Nanobody variants against Arabidopsis BCAT1

The target was mitochondrial branched-chain-amino-acid aminotransferase 1 (BCAT1) from Arabidopsis thaliana: KIWGFRMHGTKAAASVVEEHVSGAEREDEEYADVDWDNLGFSLVRTDFMFATKSCRDGNFEQGYLSRYGNIELNPAAGILNYGQGLIEGMKAYRGEDGRVLLFRPELNAMRMKIGAERMCMHSPSVHQFIEGVKQTVLANRRWVPPPGKGSLYLRPLLFGSGASLGVAAASEYTFLVFGSPVQNYFKEGTAALNLYVEEVIPRAYLGGTGGVKAISNYGPVLEVMRRAKSRGFSDVLYLDADTGKNIEEVSAANIFLVKGNTIVTPATSGTILGGITRKSIIEIALDLGYKVEERSVPVEELKEAEEVFCTGTAAGVASVGSITFKNTRTEYKVGDGIVTQQLRSILVGIQTGSIQDTKDWVLQIA

The starting binder was a nanobody (VHH): EVQLLESGGGEVQPGGSLRLSCAASGFTFSIQDINWYRQAPGKQREWVSTIYTGGNTKYAESVEGRFTISRDNAKNTLYLQMSSLRAEDTAVYYCAAGQERDQVDHWGQGTLVTVKP

Predicted complex (target, then binder):
């Protein structure tokens, strides 16, 4: 029952301080004692997390659930010294019929695997990733919000936990999954976003890591985002590093333009994260008869759009109310009866099970 | 080891048809968006068509209406049915898999299609 908290004779690079438990202290209440009407996107500690580590040959152990808690790292861990780490983001939903659902979890798993290849890391297999996520959700079932009250946000996390002073790939990798019930990613809630075009600092460049979900991509956006928020903007819209003329994405979400019956999104081109919500919205739009263009999008094209929206797992499909570029503010349609709302409603319906899943995108786990 | 192996190329007269195949192995085919690209002599490689995991398809303007992409997940095989072929369709055709259409992680060896004038 109890898995030791001590490192073995050869010190492990990371360890979970909390003891292993299986069902012995599991919470049996249908819902945790949470004010479900006032969730935001702040961390709420849940009961359990999933952990595993790589073996010397690069394979990951079966893994285990432990109580949510701190982890211990060697000071020389690759993540702490060289930023060798990846995150994922996904949600578990509770449908009106009581099912607990995941949305396209295999895409998150594959994205982590591909990102690991880019970062010279070992990663869990697709099967191991999904099993870890399933175990985390099931163990934290009471933390999955009631229908209509949000979702359980899941953070699969992979990092170099092995110690090294030289710039080198870590000798050991740790894969964790933890969750937090959430509702609104942007503090605006359901209100439309106001974006500022950042002309000086790109988010990514060709040859960098902008096409994978590396932890090191997110530190650099903090200063730019903070400055924009201090000026009253929700976030920034980045331009490409090569020319400074084409839009790419916001800090942690992809962007789309609506132009009549055409929906346009920047091609990823190695510098834009291939968002799973982005991929899903493209197919939903195609099913509805929209023309979808994935291409370079000159920043001047923003004046031609009727609607603009952002996509991401955390943000969902979020309307953009305005974009400011070089002191010119362009406003966009928002509210009900627009393309953005149509796409959002279909996506949410599929994710929560209220709309039939004709593409096998939903995995029921309870 | 990821492998993408194209076949079905050859010589054809203008207005003719060919069917290209791409046999895939070493990855989970059913959860990938899979693409066809082509490279004409002296030109850069260009995107031709994509089939998404959900079954939706897209085509370059130059081939829309003449080419049809399809997939058979049970056989891990991608197809490109080409009809009404033109001289400008002469190229080596590549099967490609990756995170995104324009960020290819794996290329096939290519199969040559020649449309004789």
């Amino acid at each position: 029952k109890i898995w030791g908290f001590r490192m073995h004779g050869t010190k492990a690079a990371a360890s979970v301080v909390e003891e292993h438990v299986s069902g012995a202290e599991r919470e049996d209440e249908e819902y945790a004692d949470v004010d479900w009407d006032n969730l935001g996107f702040s961390l709420v500690r849940t009961d359990f997390m999933f952990a595993t580590k790589s073996c010397r040959d690069g394979n990951f152990e079966q893994g285990y659930l432990s109580r949510y808690g701190n982890i211990e790292l060697n000071p020389a861990a690759g993540i702490l010294n060289y930023g060798q780490g990846l995150i994922e983001g996904m949600k578990a939903y509770r449908g009106e019929d009581g099912r607990v659902l995941l949305f396209r979890p295999e895409l998150n798993a594959m994205r982590m695997k591909i990102g690991a290849e880019r970062m010279c890391m070992h990663s869990p297999s697709v099967h191991q990733f999904i099993e870890g996520v399933k175990q985390t959700v099931l163990a934290n079932r009471r933390w999955v919000p009631p229908p209509g009250k949000g979702s359980l946000y899941l953070r699969p996390l992979l990092f170099g936990s092995g110690a090294s002073l030289g710039v080198a790939a870590a000798s050991e990798y740790t894969f964790l999954v933890f969750g937090s019930p959430v509702q609104n990613y942007f503090k605006e809630g359901t209100a439309a976003l106001n974006l500022y075009v950042e002309e000086v600092i790109p988010r990514a460049y060709l040859g960098g890591t902008g096409g994978v979900k590396a932890i090191s991509n997110y530190g650099p956006v903090l200063e730019v985002m903070r400055r924009a928020k201090s000026r009253g903007f929700s976030d920034v819209l980045y331009l490409d590093a090569d020319t400074g003329k084409n839009i790419e994405e916001v800090s942690a979400a992809n962007i789309f333009l609506v132009k009549g019956n055409t929906i346009v999104t920047p091609a990823t081109s190695g510098t834009i994260l291939g968002g799973i919500t982005r991929k899903s919205i493209i197919e939903i739009a195609l099913d509805l008869g929209y023309k979808v263009e994935e291409r370079s999008v000159p920043v001047e094209e923003l004046k031609e759009a009727e609607e603009v929206f952002c996509t991401g797992t955390a943000a969902g499909v979020a309307s953009v109310g305005s974009i400011t570029f070089k002191n010119t503010r362009t406003e966009y349609k928002v509210g009900d009866g627009i393309v953005t709302q149509q796409l959002r409603s279909i996506l949410v319906g599929i994710q929560t099970g209220s709309i039939q899943d004709t593409k096998d995108w939903v995995l029921q786990i309870a | 080891e990821v492998q993408l192996l194209e076949s079905g190329g050859g010589e054809v007269q203008p207005g003719g048809s060919l069917r290209l195949s791409c046999a895939a192995s070493g990855f989970t085919f059913s959860i990938q968006d899979i693409n066809w690209y082509r490279q004409a002599p002296g030109k850069q490689r260009e995107w031709v068509s994509t089939i998404y995991t959900g079954g939706n398809t897209k085509y370059a303007e130059s081939v829309e209406g003449r080419f049809t992409i399809s997939r058979d997940n049970a056989k891990n095989t991608l197809y490109l049915q080409m009809s009404s072929l033109r001289a400008e369709d002469t190229a080596v055709y590549y099967c490609a898999a990756g995170q995104e259409r324009d960020q290819v992680d794996h290329w096939g060896q290519g199969t040559l299609v020649t449309v004789k004038p």

The site included two helical stretches of the target, Glu106 to Ile114 and Arg278 to Asp287. Around them lay a strand carrying Val292 and Glu294, a loop from Ala267 to Gly274, and other loop residues such as Arg104 and Lys359. Numbering is sequential along each chain and follows no antibody scheme. All structures and binding effects here were model predictions, and experiments might show something different.

Round 1 made the replacement Q99T in CDR3, where the binder's Gln99 rested against target Ile114 and formed a backbone hydrogen bond to Lys279. The replacement was predicted to diminish binding, so the starting design remained the parent sequence, the best so far and the basis for the next round. The variant could not be placed reliably on the target. Threonine is short and branches next to the backbone, which may have made it a poor fit for reaching Ile114.

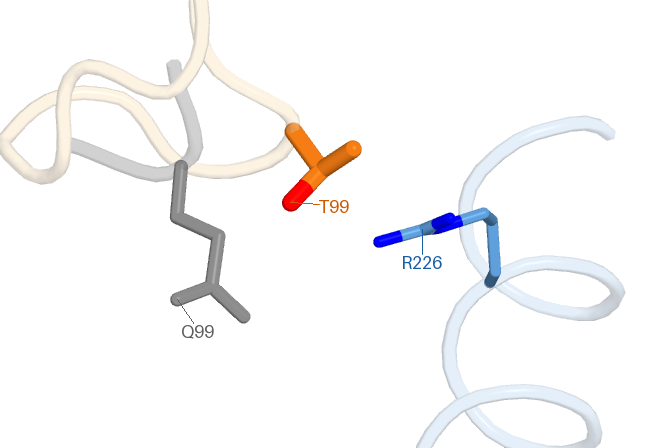
Q99T is shown near target Arg226 with the old binder laid onto the new pose, the old side chain in gray, the new one in orange and the target in blue. The close-ups each come from a single predicted structure, whose polar contacts are dashed; a bond that most other predictions lack is treated as absent in the text.

Round 2 tested Q32Y in CDR1, where Gln32 only grazed target Met110. This variant underperformed in silico and was dropped. No dependable pose emerged, so contacts could not explain the result, although an aromatic ring may have been hard to accommodate there.

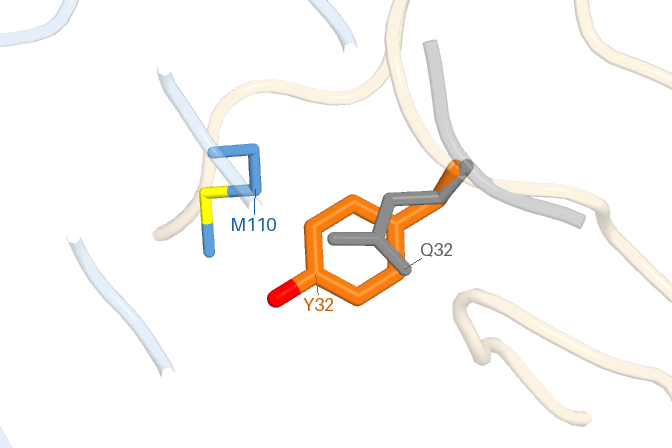
Q32Y is shown with target Met110.

In round 3, Q99H replaced the glutamine that touched target Ile114 and Lys279. The modelled interface improved, and the variant became the parent sequence. His99 kept the same packing and backbone hydrogen bond. Elsewhere, binder Thr53 gained a hydrogen bond to target Glu283 and binder Arg101 a salt bridge with target Glu294, while binder Lys58 lost its packing against target Leu286. The flat ring may have sat better against Ile114, or the benefit may have come through these other adjustments.

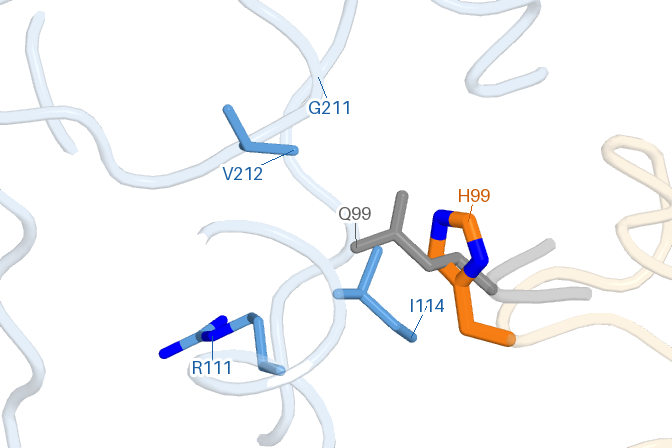
Q99H is shown among target Arg111, Ile114, Gly211 and Val212.

Round 4 combined N56S/D102W. In CDR2, Asn56 had leaned on target Glu283 and Leu286 and hydrogen-bonded to Asp287. In CDR3, Asp102 had touched target Ala267 and hydrogen-bonded to Thr268 and Ser269. Predicted binding was slightly reduced, and neither replacement was kept. Ser56 formed hydrogen bonds to target Glu283, Asp287 and Lys359, while Trp102 traded the bonds to the target loop for packing against Glu294 and a bond to its backbone. Binder His99 also lost its bond to target Lys279. The losses may have outweighed the gains at position 56, but the two effects could not be separated.

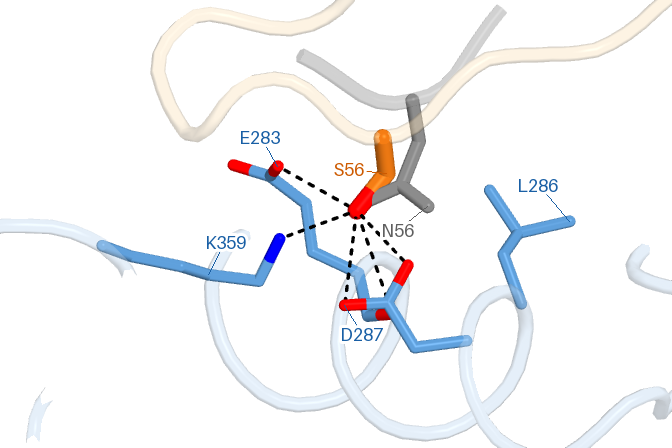
N56S is shown with target Glu283, Leu286, Asp287 and Lys359.

Round 5 introduced E100W in CDR3, where Glu100 lay against target Gly274 and formed salt bridges with Arg278 and Lys279. The replacement was predicted to be harmful and was set aside. Trp100 touched target Arg111 and Gly274 and hydrogen-bonded to the backbone of Gly274 and Gly275, but the salt bridges were gone, as were the bonds from binder Thr53 to target Arg104 and Glu283. A neutral ring was apparently a poor substitute for a negative charge beside this basic patch.

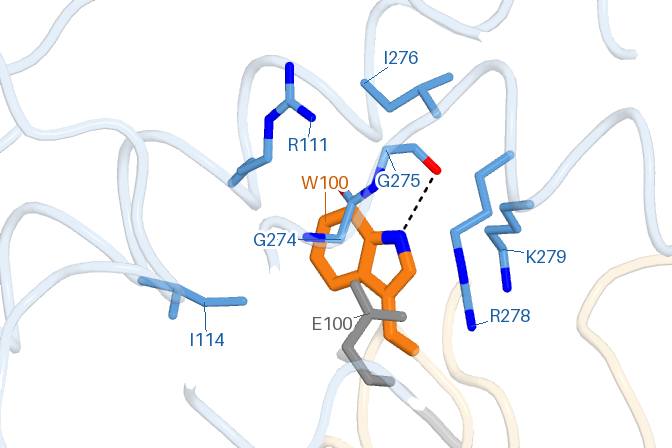
E100W is shown with target residues including Arg111, Gly274, Gly275, Arg278 and Lys279.

Round 6 tried E100Y on the same glutamate, the partner of target Arg278 and Lys279. The variant underperformed by a wide margin in silico, and Glu100 stayed. Its placement on the target was uncertain. Both aromatic replacements removed the carboxylate, which suggested that the charge mattered, though their bulk could also have contributed.

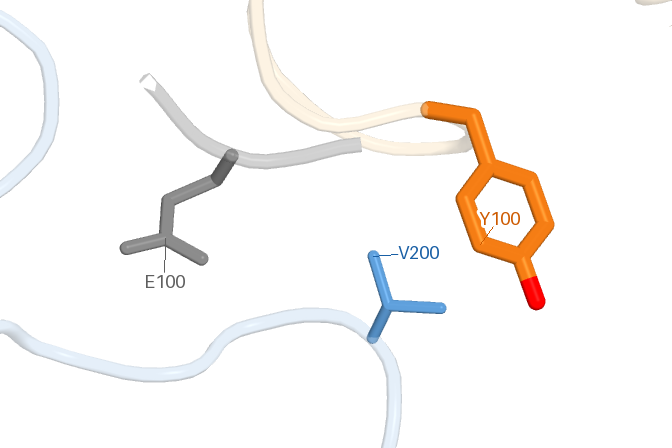
E100Y is shown near target Val200, with the old binder laid onto the new pose.

Round 7 made Y52F in CDR2. The ring of Tyr52 lay across target Ile282, Glu283 and Leu286, and the residue hydrogen-bonded to Glu294. Predicted binding was sharply reduced, and the parent sequence kept its tyrosine. There was no trustworthy pose to inspect. Because phenylalanine lacks only the hydroxyl, the bond to Glu294 was probably an important anchor.

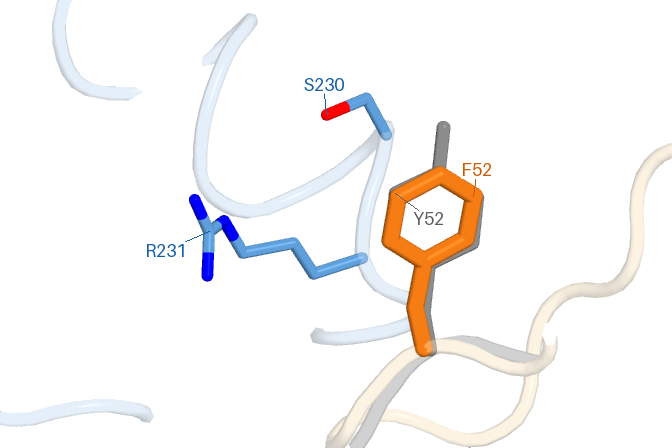
Y52F is shown near target Ser230 and Arg231, with the old binder laid onto the new pose.

Round 8 paired Q32M/N56T. In the parent sequence, Gln32 had no lasting contact with the target, while Asn56 touched target Glu283 and Leu286 and bonded to Asp287. The pair was predicted to boost binding greatly, and both replacements were carried forward. Met32 likewise found no steady partner. Thr56 kept the asparagine's contacts, added hydrogen bonds to target Glu283 and Lys359, and packed against Asp287, although binder Thr53 lost its bond to Glu283. As with serine in round 4, a small hydroxyl side chain seemed to suit this charged cluster, and threonine's methyl group may have filled it more closely. A contribution from Met32 could not be excluded.

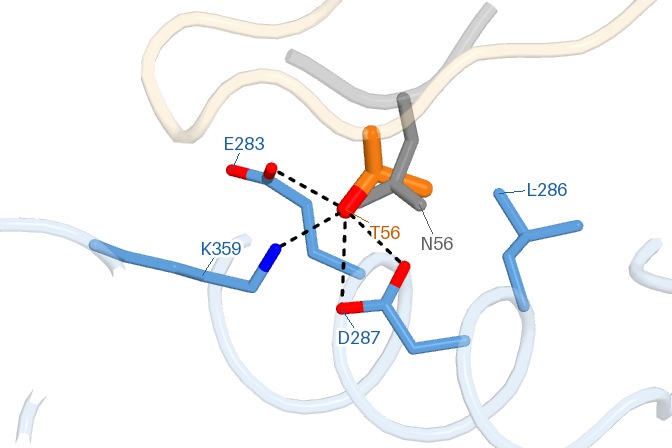
N56T is shown with target Glu283, Leu286, Asp287 and Lys359.

Round 9 applied T53H/T56Q within CDR2. Thr53 had hydrogen-bonded to target Arg104, and Thr56 to target Glu283, Asp287 and Lys359. The combination was predicted to be very harmful and was discarded. No clear binding arrangement was found. Both new side chains were larger than threonine, so either might have crowded a loop that sat close to the target.

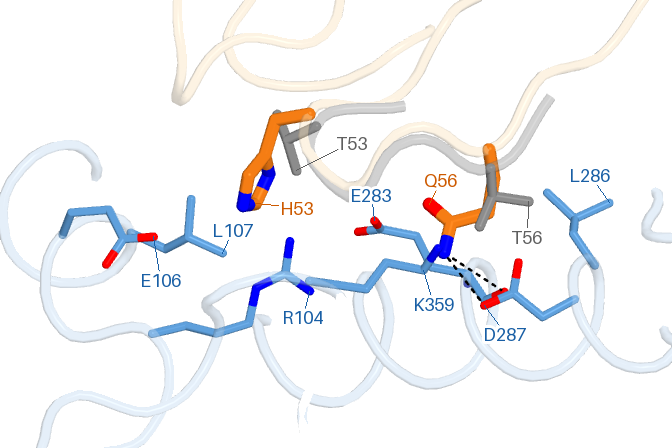
T53H and T56Q are shown with target residues including Arg104, Glu283, Asp287 and Lys359.

Round 10 turned to Q103H in CDR3, where Gln103 hydrogen-bonded to target Thr268 and rested on Ser269. The modelled interface deteriorated, so the glutamine was retained. His103 made only glancing contact with target Thr268 and Gly270, and gains elsewhere, including a salt bridge from binder Asp102 to target Arg278, did not compensate. A flexible amide probably followed this target loop better than a rigid ring could.

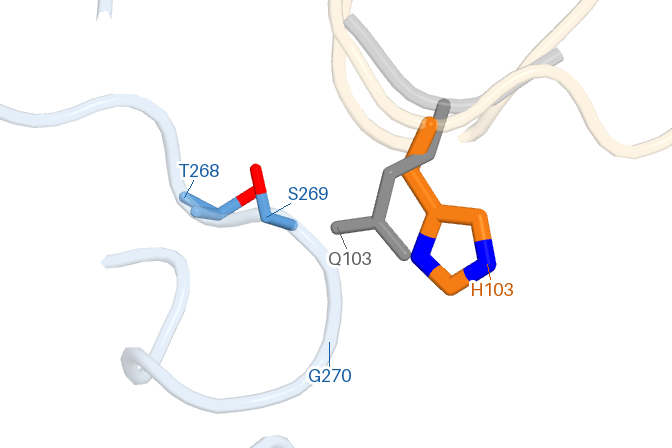
Q103H is shown beside target Thr268, Ser269 and Gly270.

Round 11 tested H99W. By then His99 touched both Met110 and Ile114 of the target and still made its backbone bond to Lys279. Tryptophan was predicted to diminish binding severely and was not adopted. Trp99 kept those contacts and also packed against target Leu107, Arg111 and Lys279, so the contacts alone did not explain the loss. The large ring may have strained the seating of CDR3, where Asp102 lost touch with target Ala267.

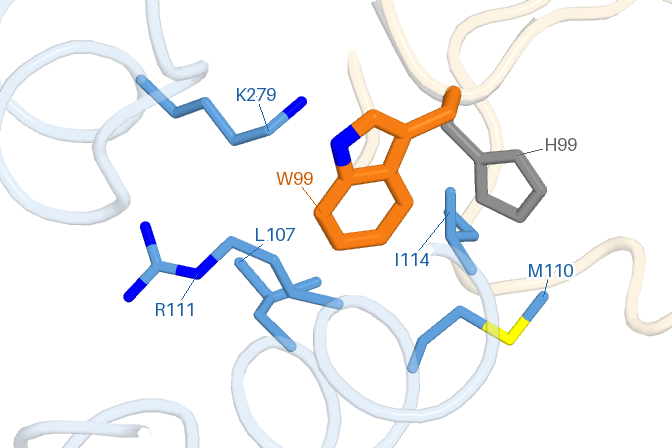
H99W is shown among target Leu107, Met110, Arg111, Ile114 and Lys279.

Round 12 combined T53S/K58N. Thr53 had bonded to target Arg104, while Lys58 had lain against target Leu286 and bonded to the backbone of Val292. Predicted binding was slightly improved, and this variant became the parent sequence. Ser53 and Asn58 reproduced those contacts with smaller side chains. In CDR3, Glu100 gained packing against target Thr268 and Gly274, Arg101 gained a bond to the backbone of target Glu294, and Asp102 lost its bonds to target Thr268. The small benefit may have reflected this resettling and could not be assigned to either replacement.

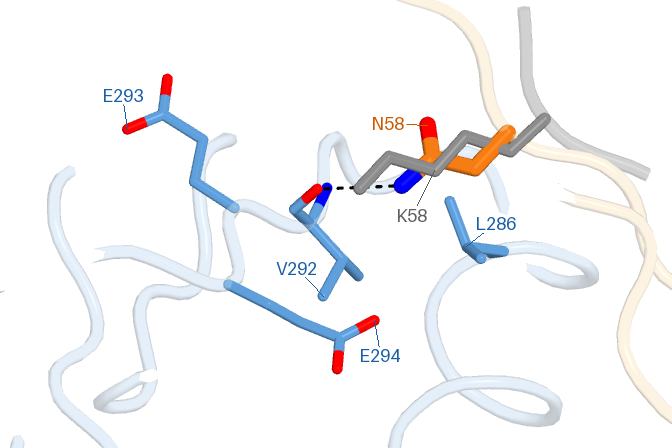
K58N is shown with target Leu286, Val292, Glu293 and Glu294.

Round 13 made T56Y/R101H. Thr56 held its hydrogen bonds to target Glu283, Asp287 and Lys359, and Arg101 engaged target Glu294 through packing, a salt bridge and a bond to its backbone. The variant heavily underperformed in silico, leaving the parent sequence unchanged. Its position on the target was unresolved. Tyrosine may have been too large for position 56, and the shorter, mostly neutral histidine was unlikely to preserve the salt bridge. Either could have been responsible.

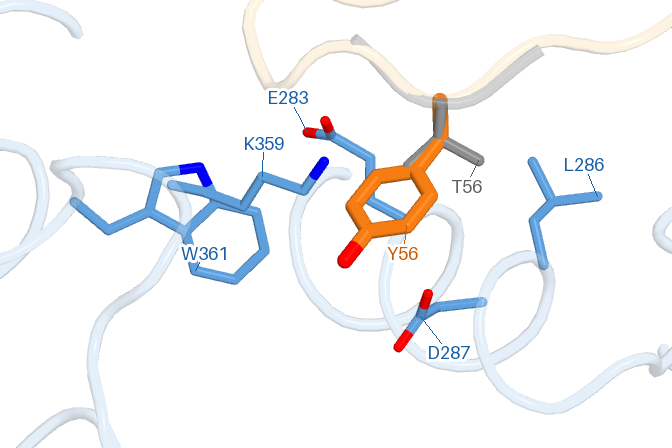
T56Y is shown with target Glu283, Leu286, Asp287, Lys359 and Trp361.

Round 14 introduced H99M, with His99 now touching target Ile114 and bonding through its backbone to Lys279. The replacement was predicted to be slightly helpful and was kept. Met99 preserved both contacts and also reached target Met110. A flexible, nonpolar side chain of medium size plausibly suited this hydrophobic patch, where glutamine was more polar, threonine too short and tryptophan too bulky.

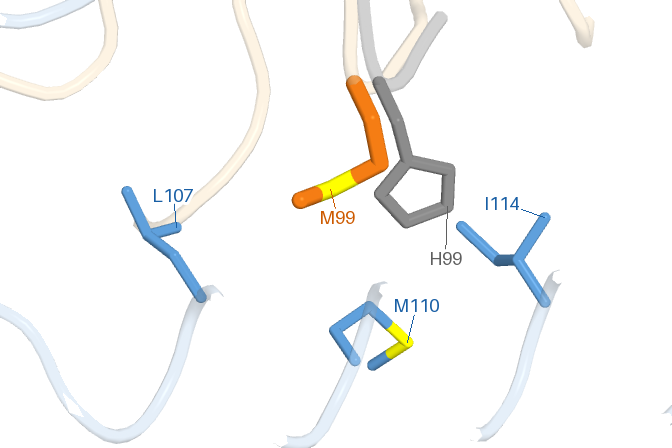
H99M is shown with target Leu107, Met110 and Ile114.

The best design overall carried Q32M/T53S/N56T/K58N/Q99M, had a confidently modelled interface and far outperformed the start in silico. Its sequence was: EVQLLESGGGEVQPGGSLRLSCAASGFTFSIMDINWYRQAPGKQREWVSTIYSGGTTNYAESVEGRFTISRDNAKNTLYLQMSSLRAEDTAVYYCAAGMERDQVDHWGQGTLVTVKP

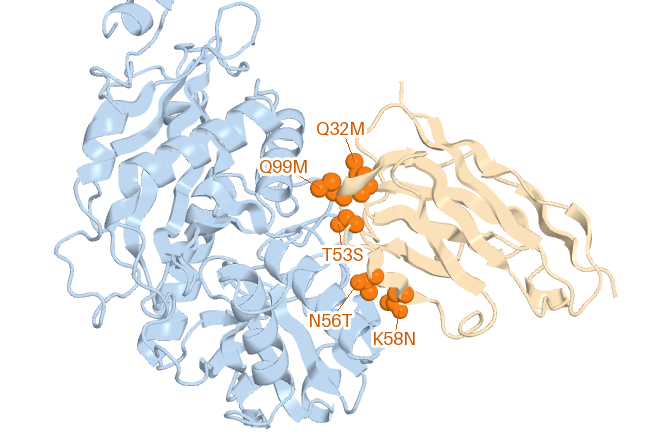
The whole final complex is shown with the target in pale blue, the binder in pale orange and the side chains that differ from the start as orange spheres.

The predictions favored a binder that held this site mainly through CDR2 and CDR3. In CDR2, they favored tyrosine at 52, with its ring on the target helix and its hydroxyl available to target Glu294. Small residues suited the rest of that loop: serine or threonine at 53 facing target Arg104, and threonine at 56 among target Glu283, Asp287 and Lys359. Asparagine or lysine at 58 reached the backbone of target Val292. The evidence for 53, 56 and 58, as for binder Met32, came only from paired replacements.

In CDR3, the predictions favored methionine at 99, with histidine close behind, against target Met110 and Ile114. They also favored glutamate at 100 beside target Arg278 and glutamine at 103 along target Thr268 to Gly270. Salt bridges from binder Arg101 to target Glu294 and from binder Asp33 to target Lys279 featured in the final model, though neither was tested alone. The changes to avoid, by these predictions, were removing the hydroxyl at 52, placing aromatic residues at 32 or 100, using threonine or tryptophan at 99 or histidine at 103, and probably enlarging 53 or 56.